# Substitutions in a minibinder for a bacterial AraC-type protein

The target is a bacterial AraC-type arabinose-binding/dimerisation domain-containing protein.

Target sequence: MDPVPIYTPSDWLHDATRPPAAPFGSAGRFAVPLHGGRFDRHFHDTAELWFVAEGRAKILVDGAERYVQSGDIVLTLAGDEHDFIEVYETVRGFFAESPVPPGGRGGHRHTDPGLAAGHDVPTRPLPGDFPARHGDGAARKGTA

Starting binder: GYSGSESSARRSLLRMVRQLLRLFESAASSSSSDDDEFIFNDLRYLESLLAFLSSGAEIDSSGIRSIRSYLRRAIRNYIRYLRRRQQ

Folding the sequences together gives this model.
Amino acid sequence: MDPVPIYTPSDWLHDATRPPAAPFGSAGRFAVPLHGGRFDRHFHDTAELWFVAEGRAKILVDGAERYVQSGDIVLTLAGDEHDFIEVYETVRGFFAESPVPPGGRGGHRHTDPGLAAGHDVPTRPLPGDFPARHGDGAARKGTA
Amino acid sequence: GYSGSESSARRSLLRMVRQLLRLFESAASSSSSDDDEFIFNDLRYLESLLAFLSSGAEIDSSGIRSIRSYLRRAIRNYIRYLRRRQQ
């Protein structure tokens, strides 16, 4: 019997490493660093979760721009176009994708072929309307 | 129209993607620096390109140019990685 798989940044969960019974298409880590971050605006035939472990950014999902930060989970359904618009603090996190549906394929899909090359994600100062860190008010709320 | 040209371009892109995947996989296994985080994003994208190109999905001249543009940038990123390790 093979050992239980533990995936790493360089040996992530995808078609080549996935056990047949696994109920996921892929899983791994991602990052969008300050200064030199890159991303290609795309969608998938799969659903995807991003688990944001660190950082602050503005993203695009299904036509809406949203702020994300440490502690957030982002859901993109099949066909939801997504992108990183601006980065304020280096983003690090993990992703997980559903299995590829019948008739679909893995990987990035683009509404315009030019998008496949990706773009630099601009670094910007933190906007004044960026939400507070999660839990910042917890100690002040009191229970009595 | 010009299906022979598309097949030749697809094969050329497949060779480049496979070669870059090997380079980026090796780099990812030996990377210990936060400055090398781009390698993991490129690794995921190169796997996606390999799947796309191998699937037989239609690709037009605009798509070929876009993928070539990305691959040139990925090479520059790899060269930058090599230069950092030599310092």

All structures and outcomes below are computed predictions that no experiment has verified.

## Trial 1

Q: Binder residues Phe52 (helix 2) and Ser62 (helix 3) have no steady target contact. What happens with tryptophan in place of Phe52 and alanine in place of Ser62?

A: The design ranks about the same, so the starting binder remains the current lead. The pose shifts, with Trp52 against the target's Arg105 and Ala62 grazing its Pro113. Lost packing on target Ser10 and Asp40 may offset these gains.

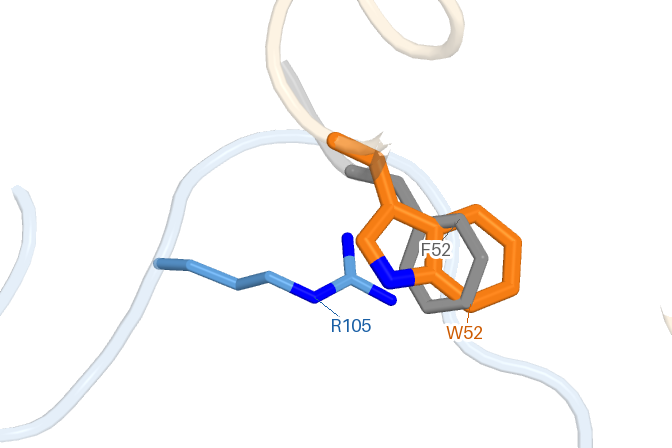
Tryptophan in place of Phe52 beside target Arg105, with the old side chain gray, the new orange and the target blue. Throughout, dashed lines are the polar contacts of just the one model drawn; only those that persist from model to model count as bonds in the text.

## Trial 2

Q: Binder Glu47 and Ser48 (helix 2) rest on target Trp12 and His108 respectively, and binder Ser66 (helix 3) brushes target Ala117. What follows from isoleucine in place of Glu47 and tyrosine in place of both serines?

A: The modelled interaction gets weaker. No reliable pose emerges. Bulky rings may crowd the interface, but no single substitution can be blamed.

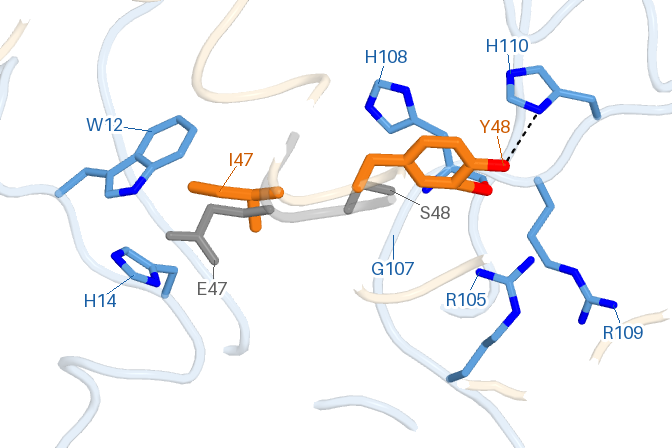
Tyrosine in place of Ser48 and isoleucine in place of Glu47, near target Trp12 and His108.

## Trial 3

Q: The binder's Tyr70 (helix 3) lightly touches target Arg38 and Ala117, while its Ser62 has no steady partner. How does leucine in place of Tyr70 fare, with phenylalanine in place of Ser62?

A: It ranks worse. The binder cannot be placed with confidence, leaving no contacts to explain why.

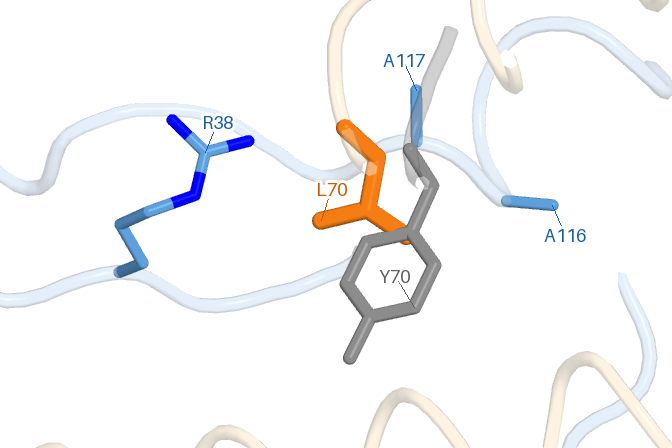
Leucine in place of Tyr70, near target Arg38, Ala116 and Ala117.

## Trial 4

Q: Binder loop residue Asn41 packs against target Ala31 and hydrogen-bonds to its backbone. Binder Ala51 (helix 2) and Glu58 (loop) make no steady contact. What about threonine in place of Asn41, asparagine in place of Ala51 and alanine in place of Glu58?

A: The predicted effect is positive, and this becomes the current lead. Thr41 gives up the hydrogen bond but lies against both Ala31 and Pro33 of the target, nonpolar neighbours that may suit its methyl group. The other new residues find no steady partner, though they could contribute indirectly.

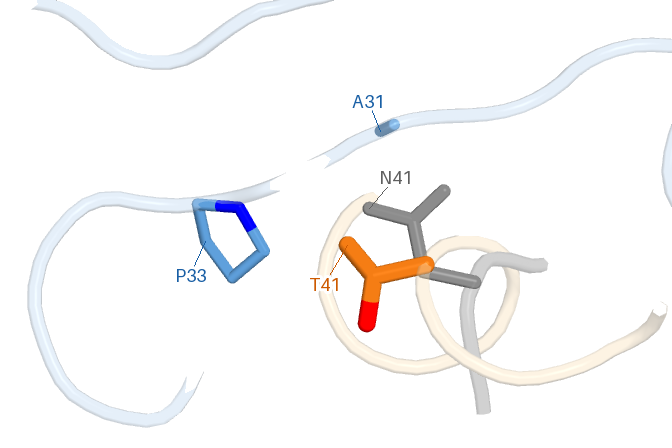
Threonine in place of Asn41, beside target Ala31 and Pro33.

## Trial 5

Q: In the binder's helix 2, Leu43 sits against target Ser10 and Trp12. What does histidine in place of Leu43 do?

A: The design is expected to be a much stronger binder and takes over as the current lead. His43 keeps only Trp12, and its neighbour Arg44 gains packing on target His108. A flat, polar ring may suit the tryptophan better than leucine does.

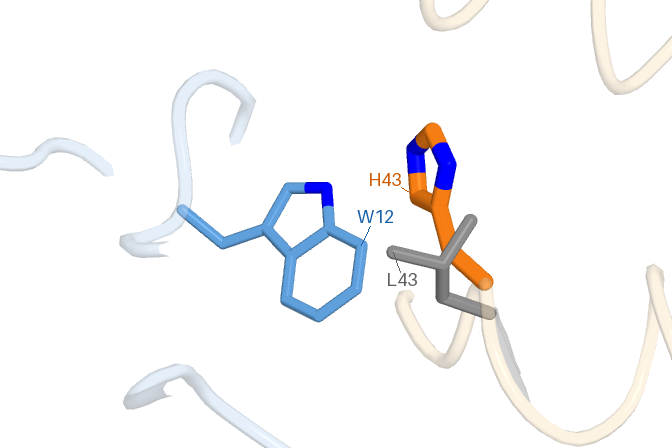
Histidine in place of Leu43, beside target Trp12.

## Trial 6

Q: Binder Phe52 now covers target Ala116 and Ala117. How does valine in place of Phe52 compare?

A: The modelled interaction weakens. Val52 reaches only Ala116, and is probably too short to cover this nonpolar patch.

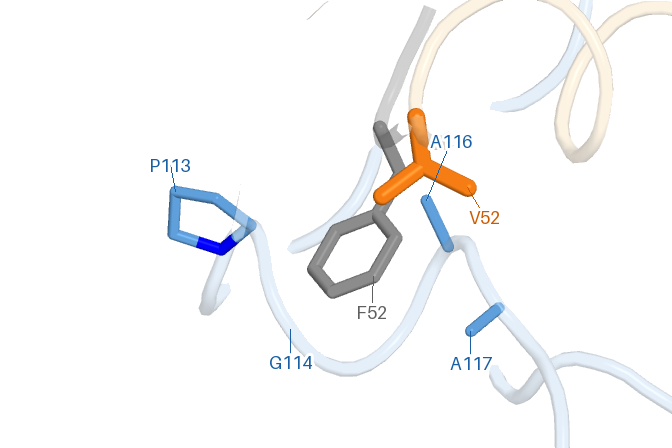
Valine in place of Phe52, near target Pro113, Gly114, Ala116 and Ala117.

## Trial 7

Q: Binder Arg73 (helix 3) packs on target Gly36 and hydrogen-bonds to its backbone. What if isoleucine in place of Arg73 accompanies valine in place of Phe52, the ring on target Ala116 and Ala117?

A: The pair ranks far worse, and no dependable pose is found. Valine alone costs less, suggesting that Arg73 matters too: isoleucine's side chain cannot donate a hydrogen bond.

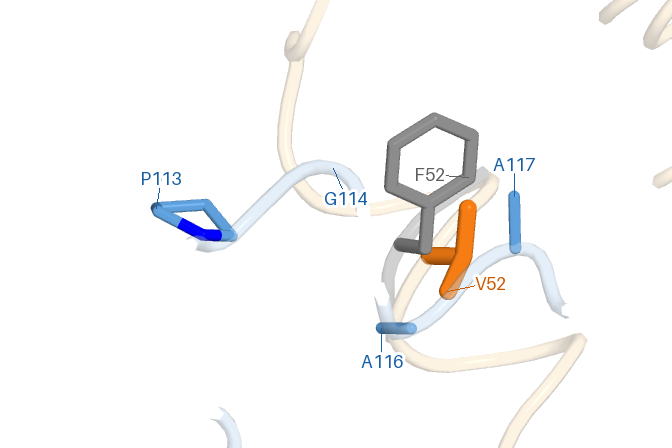
Valine in place of Phe52, with target Pro113, Gly114, Ala116 and Ala117.

## Trial 8

Q: Binder Leu49 (helix 2) just reaches target Ala116 and Ala117. What comes of isoleucine in place of Leu49?

A: The predicted effect is strongly negative. Ile49 grazes only Ala116, and binder Arg73 stops packing on target Gly36. So small a contact change hardly explains the loss; branching near the backbone may disturb the helix.

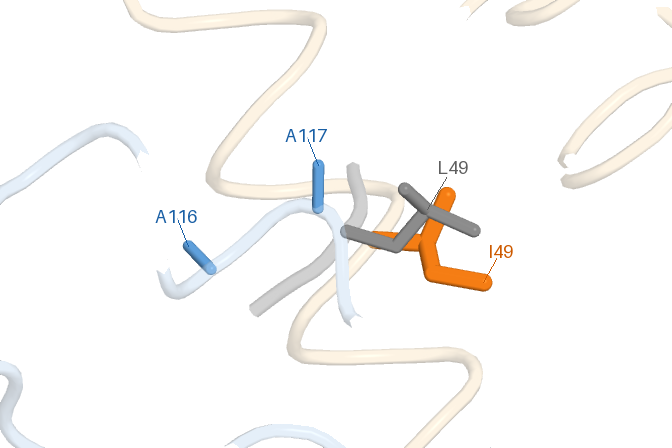
Isoleucine in place of Leu49, near target Ala116 and Ala117.

## Trial 9

Q: Binder loop residue Ser33 has no steady partner. How does alanine in place of Ser33 fare alongside isoleucine in place of Leu49, which skims target Ala116 and Ala117?

A: This design is expected to be a weaker binder than the current lead. Ile49 brushes both alanines, and binder Ser48 gains hydrogen bonds to target Asp40 and the Ala116 backbone. Ala33 makes no steady contact, so any softening of isoleucine's penalty is presumably indirect.

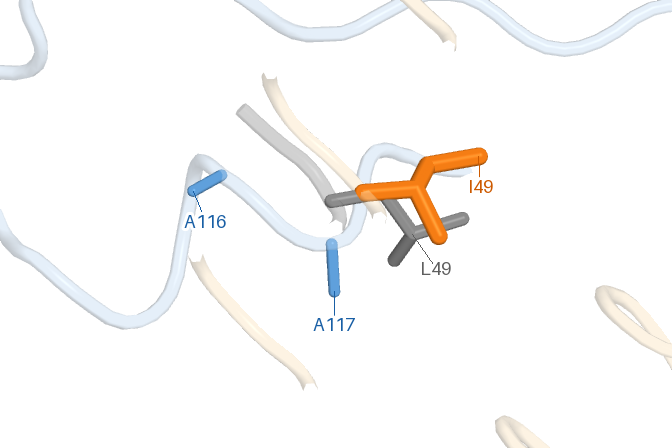
Isoleucine in place of Leu49, with target Ala116 and Ala117.

## Trial 10

Q: Binder Arg44 (helix 2) forms salt bridges with target Glu48 and Glu97 and packs on Trp12, Phe95 and His108. Binder loop residues Ser33 and Phe38 lack steady contacts. What results from phenylalanine in place of Arg44, alanine in place of Ser33 and leucine in place of Phe38?

A: The modelled interaction gets much weaker. Phe44 keeps the packing and adds target Ser26, Glu97 and Gly107, while Leu38 skims target Arg29. The salt bridges vanish, and leaving the glutamates without their positive partner is a likely cost, though it is not tested alone.

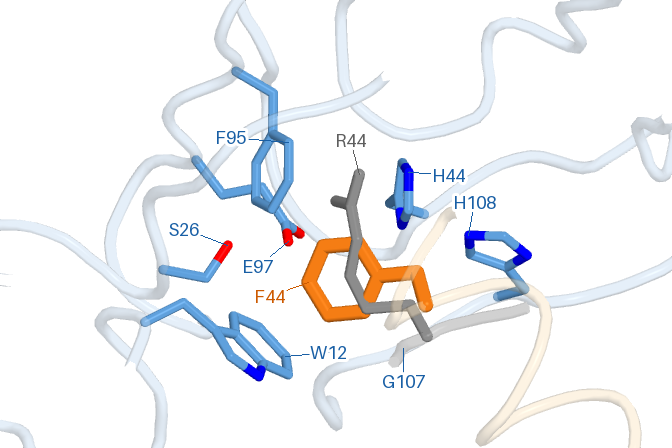
Phenylalanine in place of Arg44, among target Trp12, Phe95, Glu97 and His108.

## Trial 11

Q: The binder's Phe24 (helix 1) brushes target Ser10, and its loop residue Ser31 has no steady contact. What happens with alanine in place of each?

A: The design ranks better and becomes the current lead. Neither alanine holds a target contact. Elsewhere, binder Ala28 meets target Ser10, the binder's Asp36 backbone hydrogen-bonds to target Arg92, and binder Arg73 pairs with target Asp120. The gain seems indirect and cannot be assigned to either substitution.

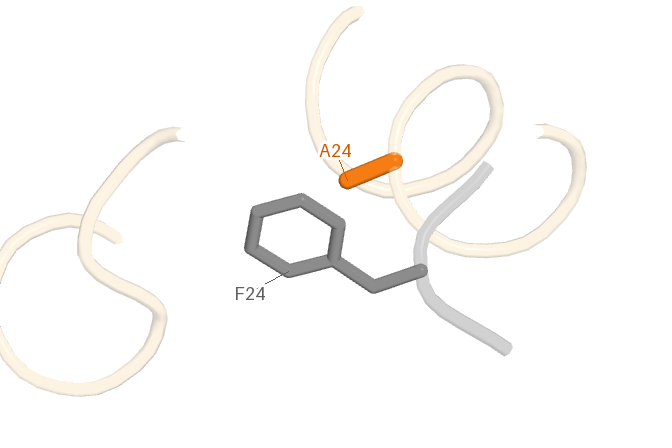
Alanine in place of Phe24, with no target residue close enough to draw.

## Trial 12

Q: Binder Tyr45 (helix 2) lies against target Arg38, Asp40, Ala117 and Gly118, hydrogen-bonding to Arg38 and the Ala117 backbone. Binder Ser66 also hydrogen-bonds to Arg38. What about isoleucine in place of Tyr45 and alanine in place of Ser66?

A: The predicted effect is negative. Ile45 touches only target Phe39, and Ala66 merely grazes Arg38. Neither side chain can hydrogen-bond, which probably contributes.

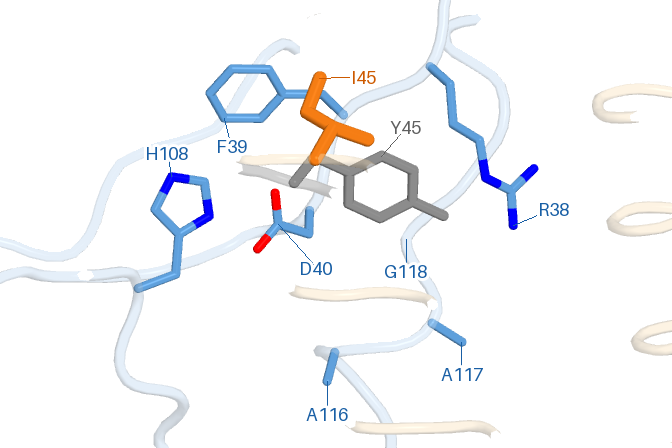
Isoleucine in place of Tyr45, near target Arg38, Phe39, Asp40 and Ala117.

## Trial 13

Q: Binder loop residue Phe40 rests on target Arg29, and binder Leu49 on target Ala117. How does leucine in place of Phe40 combine with isoleucine in place of Leu49?

A: A much weaker binder is expected. Leu40 has no steady contact, and Ile49 only skims target Ala116. Isoleucine is already costly alone in an earlier lead, so Phe40's share is unclear.

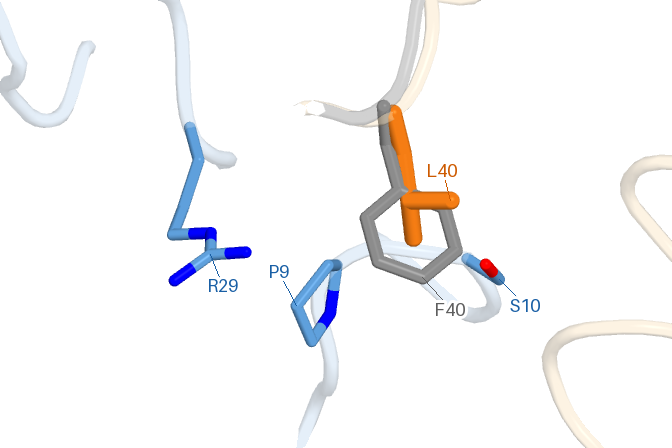
Leucine in place of Phe40, near target Pro9, Ser10 and Arg29.

## Trial 14

Q: Binder Tyr45 spans target Arg38, Asp40, Ala117 and Gly118, and binder Leu49 meets Ala117. What follows from serine in place of Tyr45 and methionine in place of Leu49?

A: The design ranks worse. Ser45 hydrogen-bonds to target Asp40 and Met49 lies on target Arg38. Both positions let go of Ala117, a plausible reason for the decline.

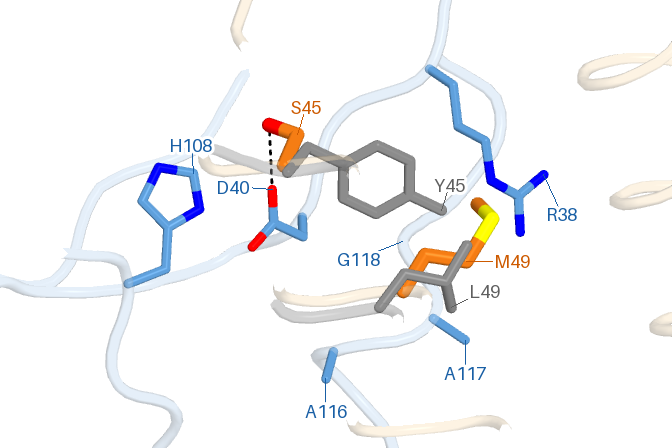
Serine in place of Tyr45 and methionine in place of Leu49, near target Arg38, Asp40 and Ala117.

## Trial 15

Q: With binder Leu49 packed on target Ala117, what does phenylalanine in place of Leu49 do?

A: The modelled interaction becomes far weaker. Phe49 still meets Ala117, but binder Tyr45 loses its packing on target Ala117 and Gly118, and binder Phe52 leaves target Gly114. The ring may displace its neighbours, suggesting that this position needs leucine's shape.

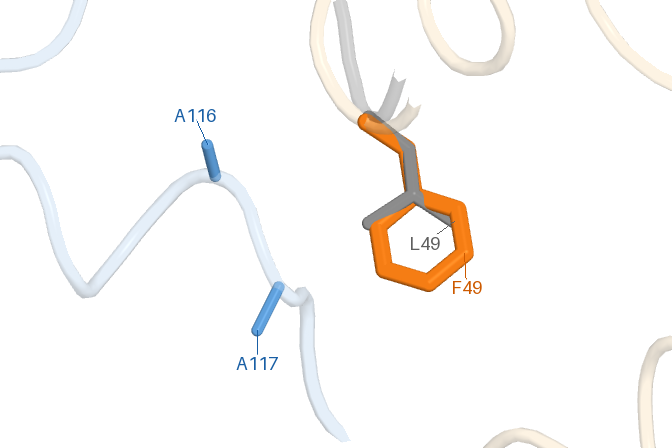
Phenylalanine in place of Leu49, beside target Ala116 and Ala117.

## Trial 16

Q: Binder Tyr45 both packs and hydrogen-bonds around target Arg38 and Ala117. How does isoleucine in place of Tyr45 fare alone?

A: The predicted effect is negative. Ile45 again meets only target Phe39. Binder Ser48 gains hydrogen bonds to target Asp40, His110 and the Ala116 backbone, but these apparently cannot replace tyrosine's ring and hydroxyl.

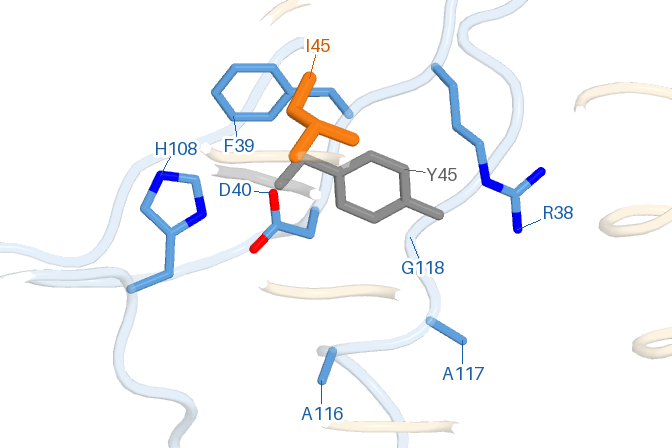
Isoleucine in place of Tyr45, with target Arg38, Phe39, Asp40 and Ala117.

## What the target wants

The best design comes from trial 11 and carries Ala24, Ala31, Thr41, His43, Asn51 and Ala58. It ranks far better than the start, and its interface is predicted with confidence.

Final binder: GYSGSESSARRSLLRMVRQLLRLAESAASSASSDDDEFIFTDHRYLESLLNFLSSGAAIDSSGIRSIRSYLRRAIRNYIRYLRRRQQ

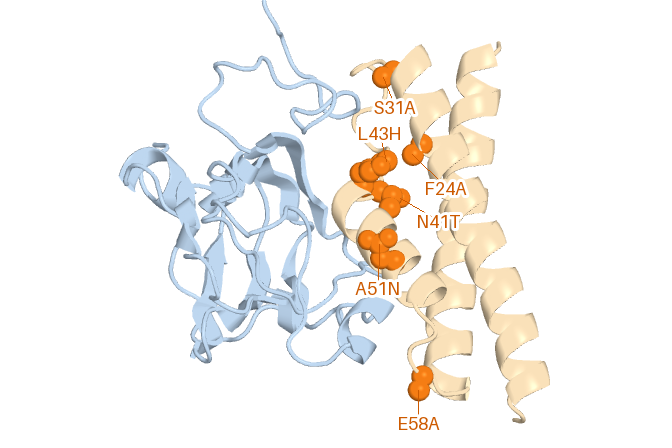
The final complex, with the target pale blue, the binder pale orange and the substituted side chains as orange spheres.

The predictions favor a binder that engages the target mainly through helix 2. Histidine at 43, against target Trp12, gives the clearest gain. Position 44 appears to need arginine, which reaches target Glu48 and Glu97 while packing among aromatic rings. Tyrosine at 45, leucine at 49 and phenylalanine at 52 together cover the surface around target Ala117, with the tyrosine also hydrogen-bonding to target Arg38.

Support comes from binder Ser66 and Tyr70 at target Arg38, and binder Arg73 at target Gly36 and Asp120, although these are only tested in combinations.

The predictions argue against isoleucine or phenylalanine at 49, smaller side chains at 45 and 52 and, less certainly, removing the charge at 44 or 73. Extra contacts do not reliably make up for a lost salt bridge or a poorly fitting side chain.